# Fitting a two-helix minibinder to an Imm63 family immunity protein

The surface to be covered belongs to an Imm63 family immunity protein from Rhizobium. It is built mostly of helices, bordered by loops and a little strand, and it mixes charged side chains with hydrophobic ones. Every structure and outcome here comes from computation, and nothing has been measured at the bench.

Target sequence: MGKQHVEKGRDRDRFLEVAHKIGLPTGKAIVQFQGDGMATPYVDLKDNEDIYYVVEERGVEPERVKCSSIVNVLYLLFSDITHDMASNHAATHGKPGTDFRRLMFQEQLRLLELASKEWRLKRELEIKEVLRKAPYNDGMS

Starting binder, 72 residues: LKEKRKKLKFIIENIEEEIKQADKLLEEFKKEGKEDDFDARIVKRIRRELVRSANNLKKIYEKLKKEEEKEQ

A model of the two together, with the target as the first chain:
Amino acid sequence: MGKQHVEKGRDRDRFLEVAHKIGLPTGKAIVQFQGDGMATPYVDLKDNEDIYYVVEERGVEPERVKCSSIVNVLYLLFSDITHDMASNHAATHGKPGTDFRRLMFQEQLRLLELASKEWRLKRELEIKEVLRKAPYNDGMS
Amino acid sequence: LKEKRKKLKFIIENIEEEIKQADKLLEEFKKEGKEDDFDARIVKRIRRELVRSANNLKKIYEKLKKEEEKEQ
Repeated sequence: MGKQHVEKGRDRDRFLEVAHKIGLPTGKAIVQFQGDGMATPYVDLKDNEDIYYVVEERGVEPERVKCSSIVNVLYLLFSDITHDMASNHAATHGKPGTDFRRLMFQEQLRLLELASKEWRLKRELEIKEVLRKAPYNDGMS
Repeated sequence: LKEKRKKLKFIIENIEEEIKQADKLLEEFKKEGKEDDFDARIVKRIRRELVRSANNLKKIYEKLKKEEEKEQ
């Protein structure tokens, strides 16, 4: 067993710990280490232990981010995961006449705080920048 | 089932309108030569997230539509 297999196992354990904290079902808590051509984020762990967060679609990499640590990779992965969870929540509980993003962002921040107060704060700043450029637009029901 | 599907359609259309607004912002950044600025990268990230939400909800929408057609 090479060093790369040990690192993937350790990364998988850290991933599962966070998934448990945010209530992601065990059957959905899967870390991908290679692209599936469908823009699913994955972790590219290099032999020299460099870590990349990668989004790949049809062999094109619109996003490839070198991460300084596993914690940075986990933030990116769980920002995507909590966004999907929050989108489903907002689709279920949303009110007519309100911007979909209101409930989605609120729920995403709640989920990220369960994982890390630092992750919630980081995402909250990102959301503030989005809303400064694209304010909520109620009335789109 | 039909009511849930119609509600989902409105939500998807709202998301797609928000994607259009993000595209307008990105085009403004490009015209100003600021497409690599921090603000532009944030808008790109949110646009990608909105597209992902729309695609996921469209899959659910099509599944519900097929179930309604089987019941008729």

Each candidate carries substitutions in the binder and is compared with the parent sequence, the best design so far. The starting binder has no reliable modelled placement on the target, so we begin with no contacts to consult.

## p.Glu18Ala, p.Phe29Tyr and p.Glu49Tyr

Would you expect trimming Glu18 and adding a hydroxyl to Phe29, both in the binder's first helix, with tyrosine replacing Glu49 in the second, to loosen the predicted hold?

Yes, it loosens. The placement remains uncertain, so contacts offer no explanation.

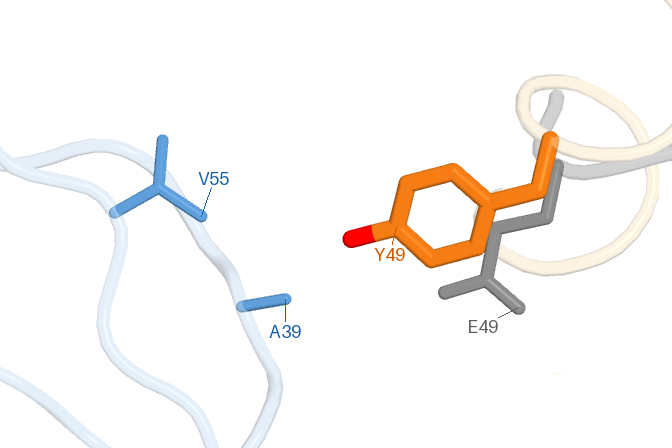
Here p.Glu49Tyr appears near target Ala39 and Val55, with the old binder laid onto the new pose, the old side chain gray, the new orange and the target's residues blue. Only one of the repeated predictions is pictured each time, with dashes for its possible hydrogen bonds; the text goes by what most predictions agree on, which may be fewer bonds.

## p.Glu18Tyr

Should we expect an aromatic ring in place of the first helix's Glu18 to leave predicted binding intact, or change it?

Change it, for the worse. Tyrosine alone does not settle the binder on the target.

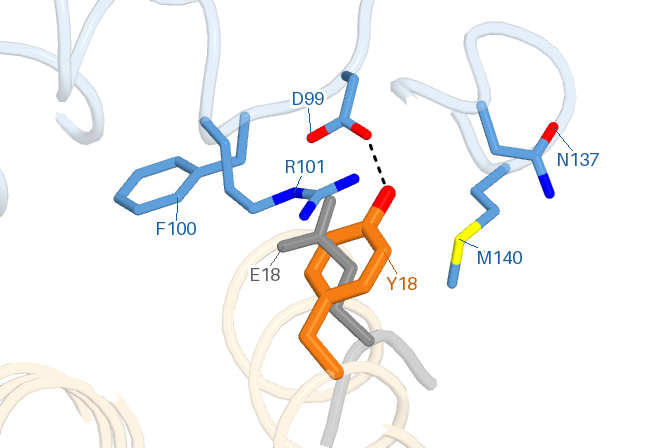
The site of p.Glu18Tyr is shown with target Asp99, Phe100, Arg101 and Met140.

## p.Ile42Gln

What does exchanging the second helix's hydrophobic Ile42 for polar glutamine do to the interaction?

It loosens the modelled interaction. With neither version reliably placed, the cause stays open.

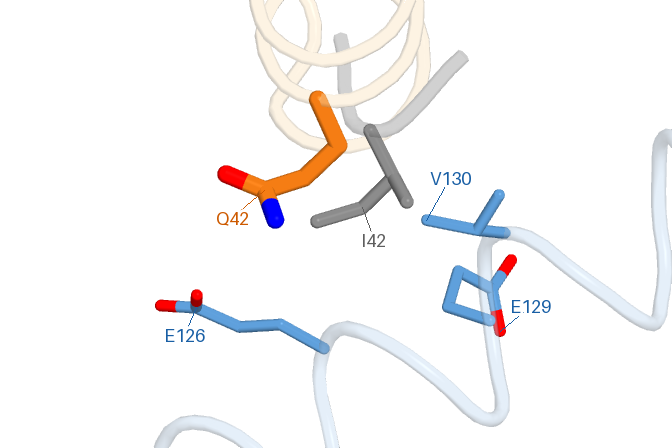
Target Glu126, Glu129 and Val130 are drawn around p.Ile42Gln.

## p.Arg48Ala, p.Arg52Lys and p.Leu57Met

Assume the second helix loses one arginine, trades another for lysine, and takes flexible methionine for leucine. Is binding predicted to drop?

No, it is predicted to stay about level, and the parent sequence stands. A tie between poorly placed binders says little about these positions.

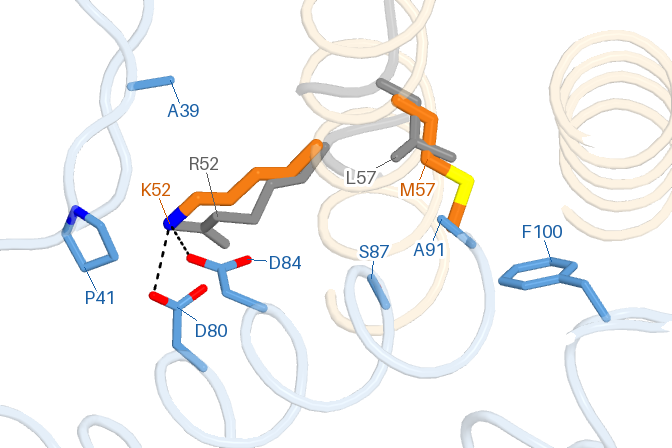
This view shows p.Arg52Lys and p.Leu57Met with target Asp80, Asp84, Ser87 and Ala91.

## p.Arg45Asn, p.Ile46Trp and p.Glu49Thr

What consequence follows from neutralizing Arg45 and Glu49 in the second helix and putting bulky tryptophan between them?

Predicted binding becomes weaker. There is still no trustworthy arrangement from which to read a reason.

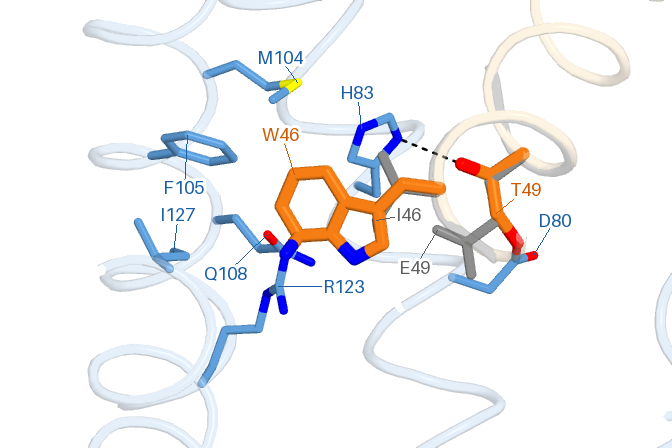
With the old binder laid onto the new pose, p.Glu49Thr and p.Ile46Trp appear beside target Asp80, His83, Phe105 and Arg123.

## p.Glu49Gln and p.Arg52Phe

Would you expect an amide at 49 and an aromatic ring at 52, replacing opposite charges about a turn apart, to loosen the hold?

Yes, the predicted hold loosens. The binder remains unsettled, and we cannot separate the two effects.

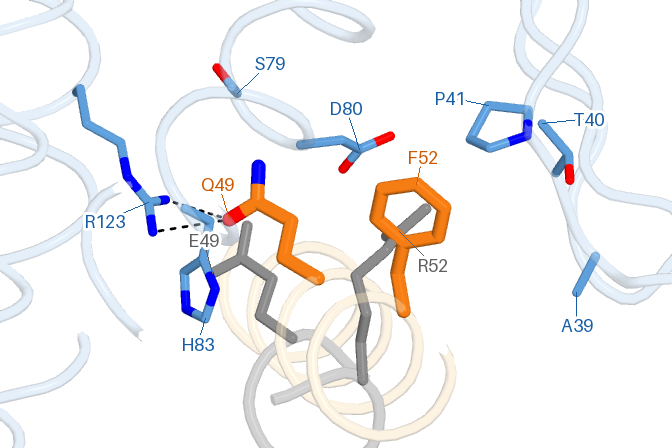
Target Ser79, Asp80, His83 and Arg123 accompany p.Glu49Gln and p.Arg52Phe.

## p.Lys7Arg, p.Phe10Leu and p.Glu18Tyr

Now tyrosine at 18 comes with two more first-helix substitutions, arginine for lysine and leucine for phenylalanine. Should predicted binding stay intact, or change?

It changes for the better, and this candidate becomes the parent sequence. The binder now has a credible position: Arg7 rests against target Pro96 and Tyr18 against target Met140, while Leu10 has no lasting partner. Since tyrosine alone fared worse, at least one of its companions seems necessary to the gain.

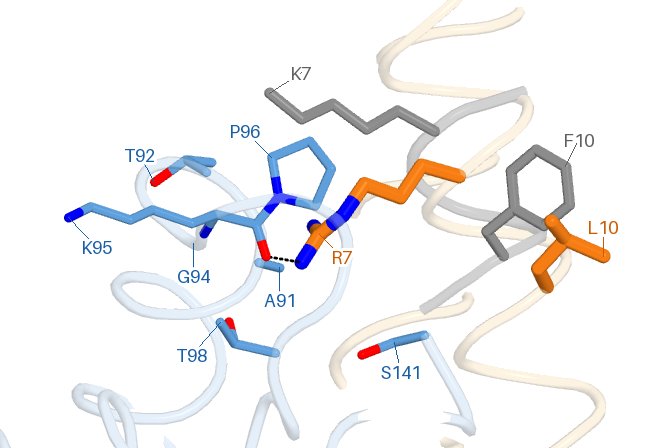
Here p.Lys7Arg and p.Phe10Leu are shown with target Thr92, Gly94, Pro96 and Ser141.

## p.Ile11Thr and p.Ile46Met

The binder's Ile11 touches target Phe100, and its Ile46, on the other helix, touches target Val130. What do threonine and methionine there do to the interaction?

They tighten the predicted interaction, and both are carried forward. Each keeps its partner, while binder Glu17 gains contact with target Met140 and binder Ile42 with target Glu129. A smaller side chain and a more flexible one may let the helices seat better, though neither earns the credit alone.

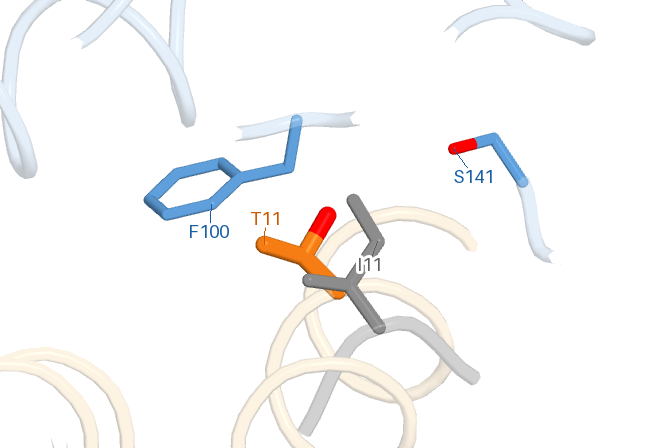
The close-up shows p.Ile11Thr beside target Phe100 and Ser141.

## p.Arg7Ile, p.Tyr18Arg and p.Ser53Ile

In the parent sequence, Arg7 touches target Pro96, Tyr18 hydrogen-bonds to target Asp99 and lies against Arg101 and Met140, and Ser53 hydrogen-bonds to target His83 and Ser87. Assume all three are replaced. Is binding predicted to drop?

Yes, it is predicted to drop, and the binder shifts. Ile7 still meets Pro96. Arg18 forms a salt bridge with Asp99 but sits near the positive Arg101, and Ile53 exchanges hydrogen bonds for contact with target His83, Phe100 and Met104. Repulsion and lost polar bonds could both contribute.

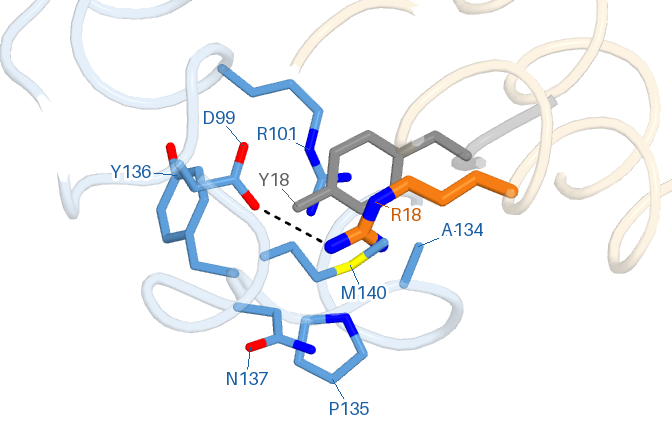
Target Asp99, Arg101 and Met140 are drawn around p.Tyr18Arg.

## p.Glu49Gln

The binder's Glu49 lies against target His83 and forms a salt bridge with target Arg123, while sitting close to the target's acidic Asp80. What consequence does turning it into an amide have?

Predicted binding becomes much stronger, giving a new parent sequence. Gln49 keeps the His83 contact and hydrogen-bonds to target Asp80, Arg123 and Ser79, including the serine's backbone. Binder Met46 also reaches target His83 and Phe105.

An amide both donates and accepts hydrogen bonds, so it can serve an acid and a base together, probably replacing repulsion with attraction at Asp80. The earlier candidate with this glutamine also carried Phe52 and had no settled placement, so context evidently matters.

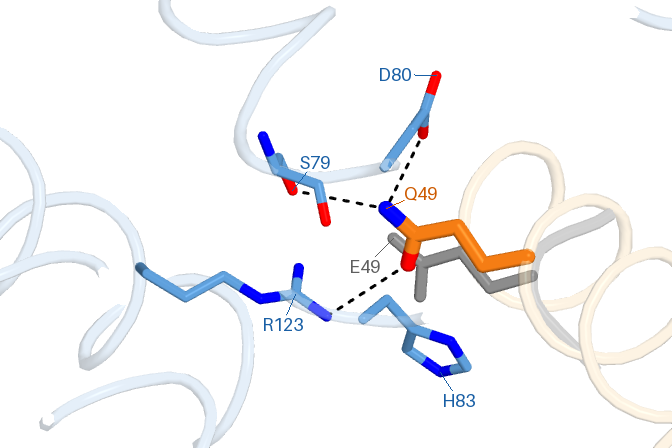
Here p.Glu49Gln sits among target Ser79, Asp80, His83 and Arg123.

## p.Tyr18Lys, p.Leu25Val and p.Asn56Lys

Binder Tyr18 now hydrogen-bonds to target Asp99 and Arg101, Leu25 leans on target Lys133, and Asn56 grazes target Asp84. Would you expect these replacements to loosen the hold?

No, the predicted hold is about unchanged, and we keep the parent sequence. Lys18 makes a salt bridge with Asp99 but loses the ring's contacts with target Phe100 and Met140. Val25 still touches Lys133, and Lys56 pairs with Asp84. Gains and losses may cancel.

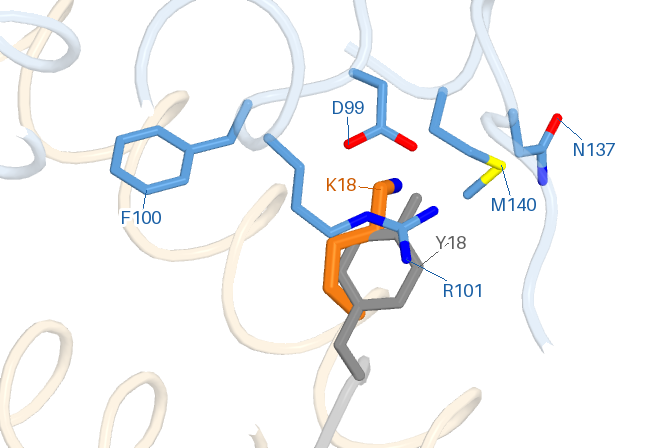
This view shows p.Tyr18Lys with target Asp99, Phe100, Arg101 and Met140.

## p.Glu17Lys, p.Phe29Leu and p.Ser53Ala

Binder Glu17 touches target Met140, Phe29 touches target Lys133, and Ser53 hydrogen-bonds to target His83 and Ser87. Should a charge reversal and two smaller side chains leave predicted binding intact?

No, they change it for the worse. Lys17 keeps its partner, but Leu29 loses Lys133 and Ala53 only brushes the target. Both candidates lacking the hydroxyl at 53 fare worse, which suggests it matters, although each carries other substitutions.

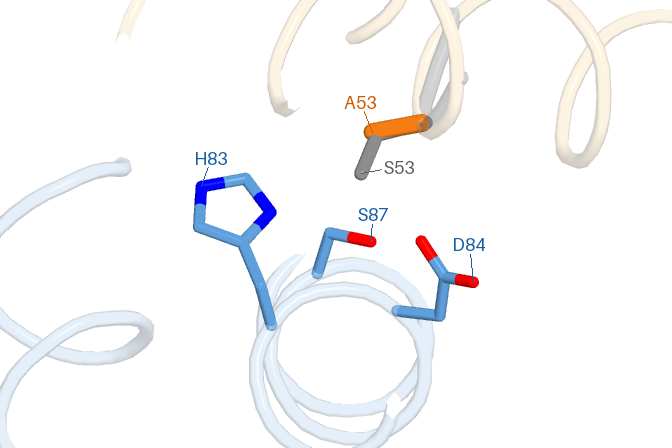
Target His83, Asp84 and Ser87 are drawn beside p.Ser53Ala.

## p.Ile15Thr, p.Arg45Glu and p.Arg52Lys

Binder Ile15 lies against target Phe100. Arg45 touches target Leu76 and forms a salt bridge with Asp80, and Arg52 forms one with target Asp84. What do these substitutions do to the interaction?

They greatly loosen the predicted interaction, and the binder no longer has a dependable placement. An acid facing Asp80 is a plausible culprit, echoing position 49, but a weaker hydrophobic contact at 15 or the shorter base at 52 could share the blame.

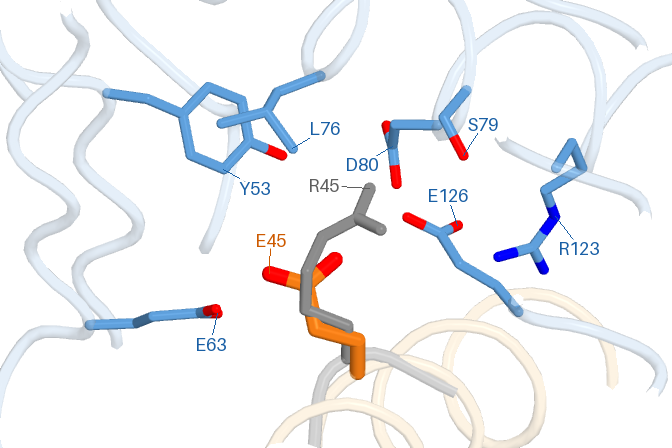
Here p.Arg45Glu is shown with target Glu63, Leu76, Asp80 and Arg123.

## p.Lys66Ala

Assume Lys66, late in the binder's second helix and without a regular target partner, becomes alanine. Is binding predicted to drop?

No, it is predicted to stay level, and the parent sequence is retained. Alanine makes no steady contact either and suits a helix, so there is probably little to disturb.

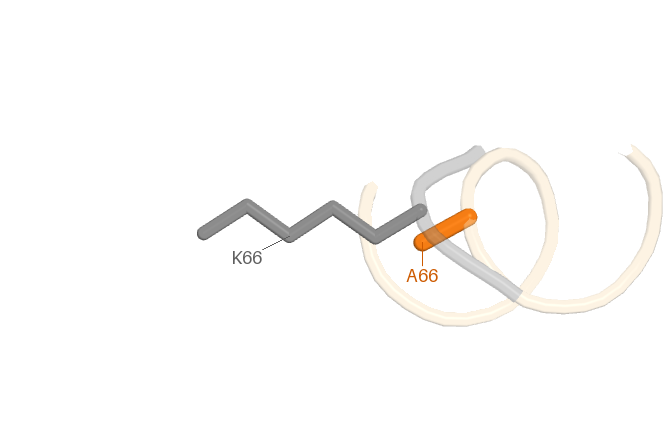
The site of p.Lys66Ala has no target residue close enough to draw.

## p.Asp39Pro

Near the start of the binder's second helix, Asp39 forms a salt bridge with target Lys133 but lies close to the acidic target Glu129. What consequence does proline have?

Hardly any: predicted binding is about unchanged, and aspartate stays. Pro39 touches Glu129, with attraction and repulsion both gone, perhaps offsetting each other. Proline is also generally easiest to accommodate in a helix's first turn.

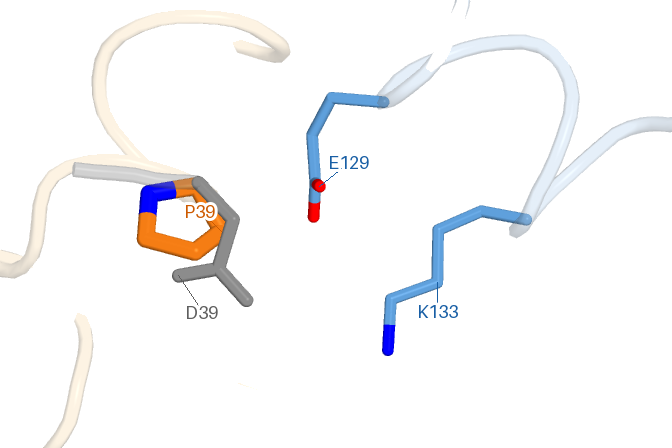
Target Glu129 and Lys133 appear beside p.Asp39Pro.

## p.Glu13Asp, p.Asn14Gln and p.Phe38Trp

Binder Asn14 touches target Phe100 and Met140, while Glu13 and the second helix's Phe38 have no consistent partners. Would you expect these conservative exchanges to loosen the hold?

No, the predicted hold tightens, and this becomes the parent sequence. Gln14 keeps the old contacts and hydrogen-bonds to the backbone of target Thr98 and Phe100. Trp38 reaches target Glu129, while Asp13 remains unengaged. Extra reach at 14 and 38 may explain the gain, but neither is tested alone.

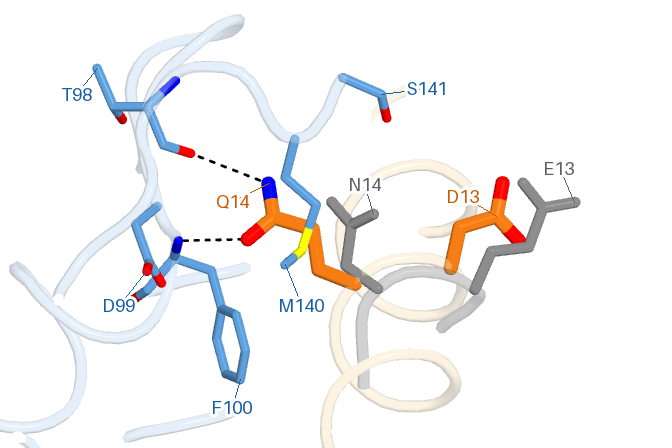
This view shows p.Asn14Gln and p.Glu13Asp with target Thr98, Phe100 and Met140.

## p.Leu10Asn and p.Lys24Glu

In the first helix, Leu10 just brushes target Ser141, and Lys24 has no stable contact. Should a polar residue at 10 and a reversed charge at 24 leave predicted binding intact?

Yes, essentially intact, and neither is carried forward. Asn10 grazes the same serine and Glu24 finds no partner, so both positions appear peripheral.

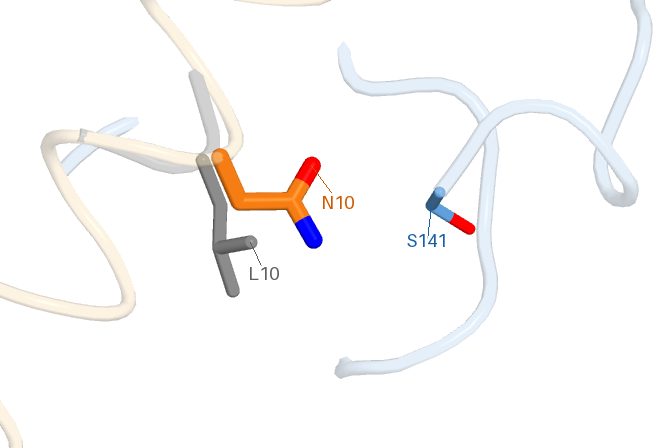
Here p.Leu10Asn is drawn with target Ser141.

## p.Thr11Arg, p.Ile42Lys and p.Arg52Asn

Binder Thr11 fits against target Ala91 and Phe100, Ile42 against target Glu126, and Arg52 forms its salt bridge with target Asp84. What do these replacements do to the interaction?

They loosen the predicted interaction greatly. Arg11 hydrogen-bonds to the backbone of target Lys95 and Thr98, but Lys42 loses contact and Asn52 scarcely reaches Asp84. Binder Gln14 also loses its bond to Thr98, and Phe29 and Trp38 leave their partners. The new bonds apparently cannot repay losses spread over both helices.

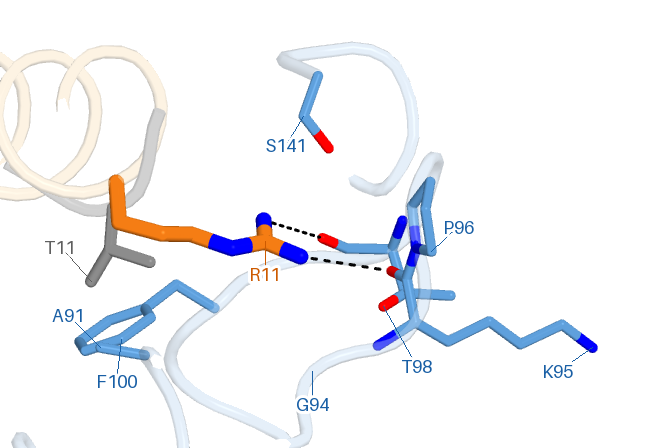
Target Ala91, Lys95, Thr98 and Phe100 are drawn around p.Thr11Arg.

## What does this surface want from a binder?

The best design is the candidate that introduced p.Glu13Asp, p.Asn14Gln and p.Phe38Trp. It inherits p.Lys7Arg, p.Phe10Leu, p.Glu18Tyr, p.Ile11Thr, p.Ile46Met and p.Glu49Gln. It is predicted to bind far better than the start, with a confidently modelled interface.

Final sequence: LKEKRKRLKLTIDQIEEYIKQADKLLEEFKKEGKEDDWDARIVKRMRRQLVRSANNLKKIYEKLKKEEEKEQ

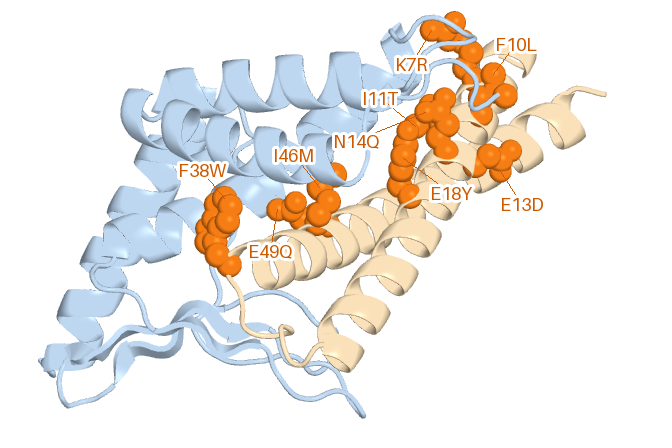
The whole final complex shows the target in pale blue and the binder in pale orange, with side chains that differ from the start as orange spheres.

On the binder's second helix, the predictions most clearly favor a neutral amide at 49, bonding to target Ser79 and Asp80. Less directly, they favor a hydroxyl at 53 for target His83, Asp84 and Ser87, and arginine at 52 for Asp84. Methionine at 46 covers target His83 and Phe105, isoleucine at 42 meets Glu126, and tryptophan at 38 meets Glu129.

On the first helix, they favor surrounding target Phe100 with a small residue at 11, glutamine at 14, a hydrophobic residue at 15 and tyrosine at 18, although lysine at 18 is tolerated in one combination. Arg7 and Gln14 bond to the target's loop backbone, and Phe29 lies against target Lys133. Binder positions 10, 24, 39 and 66 look more permissive.

The predictions argue against an acid near target Asp80, at binder position 49 and possibly 45. More tentatively, since these substitutions come in groups, they disfavor removing the hydroxyl at 53 or the positive charge at 52, and trading snug contacts at 11 and 42 for long, charged side chains.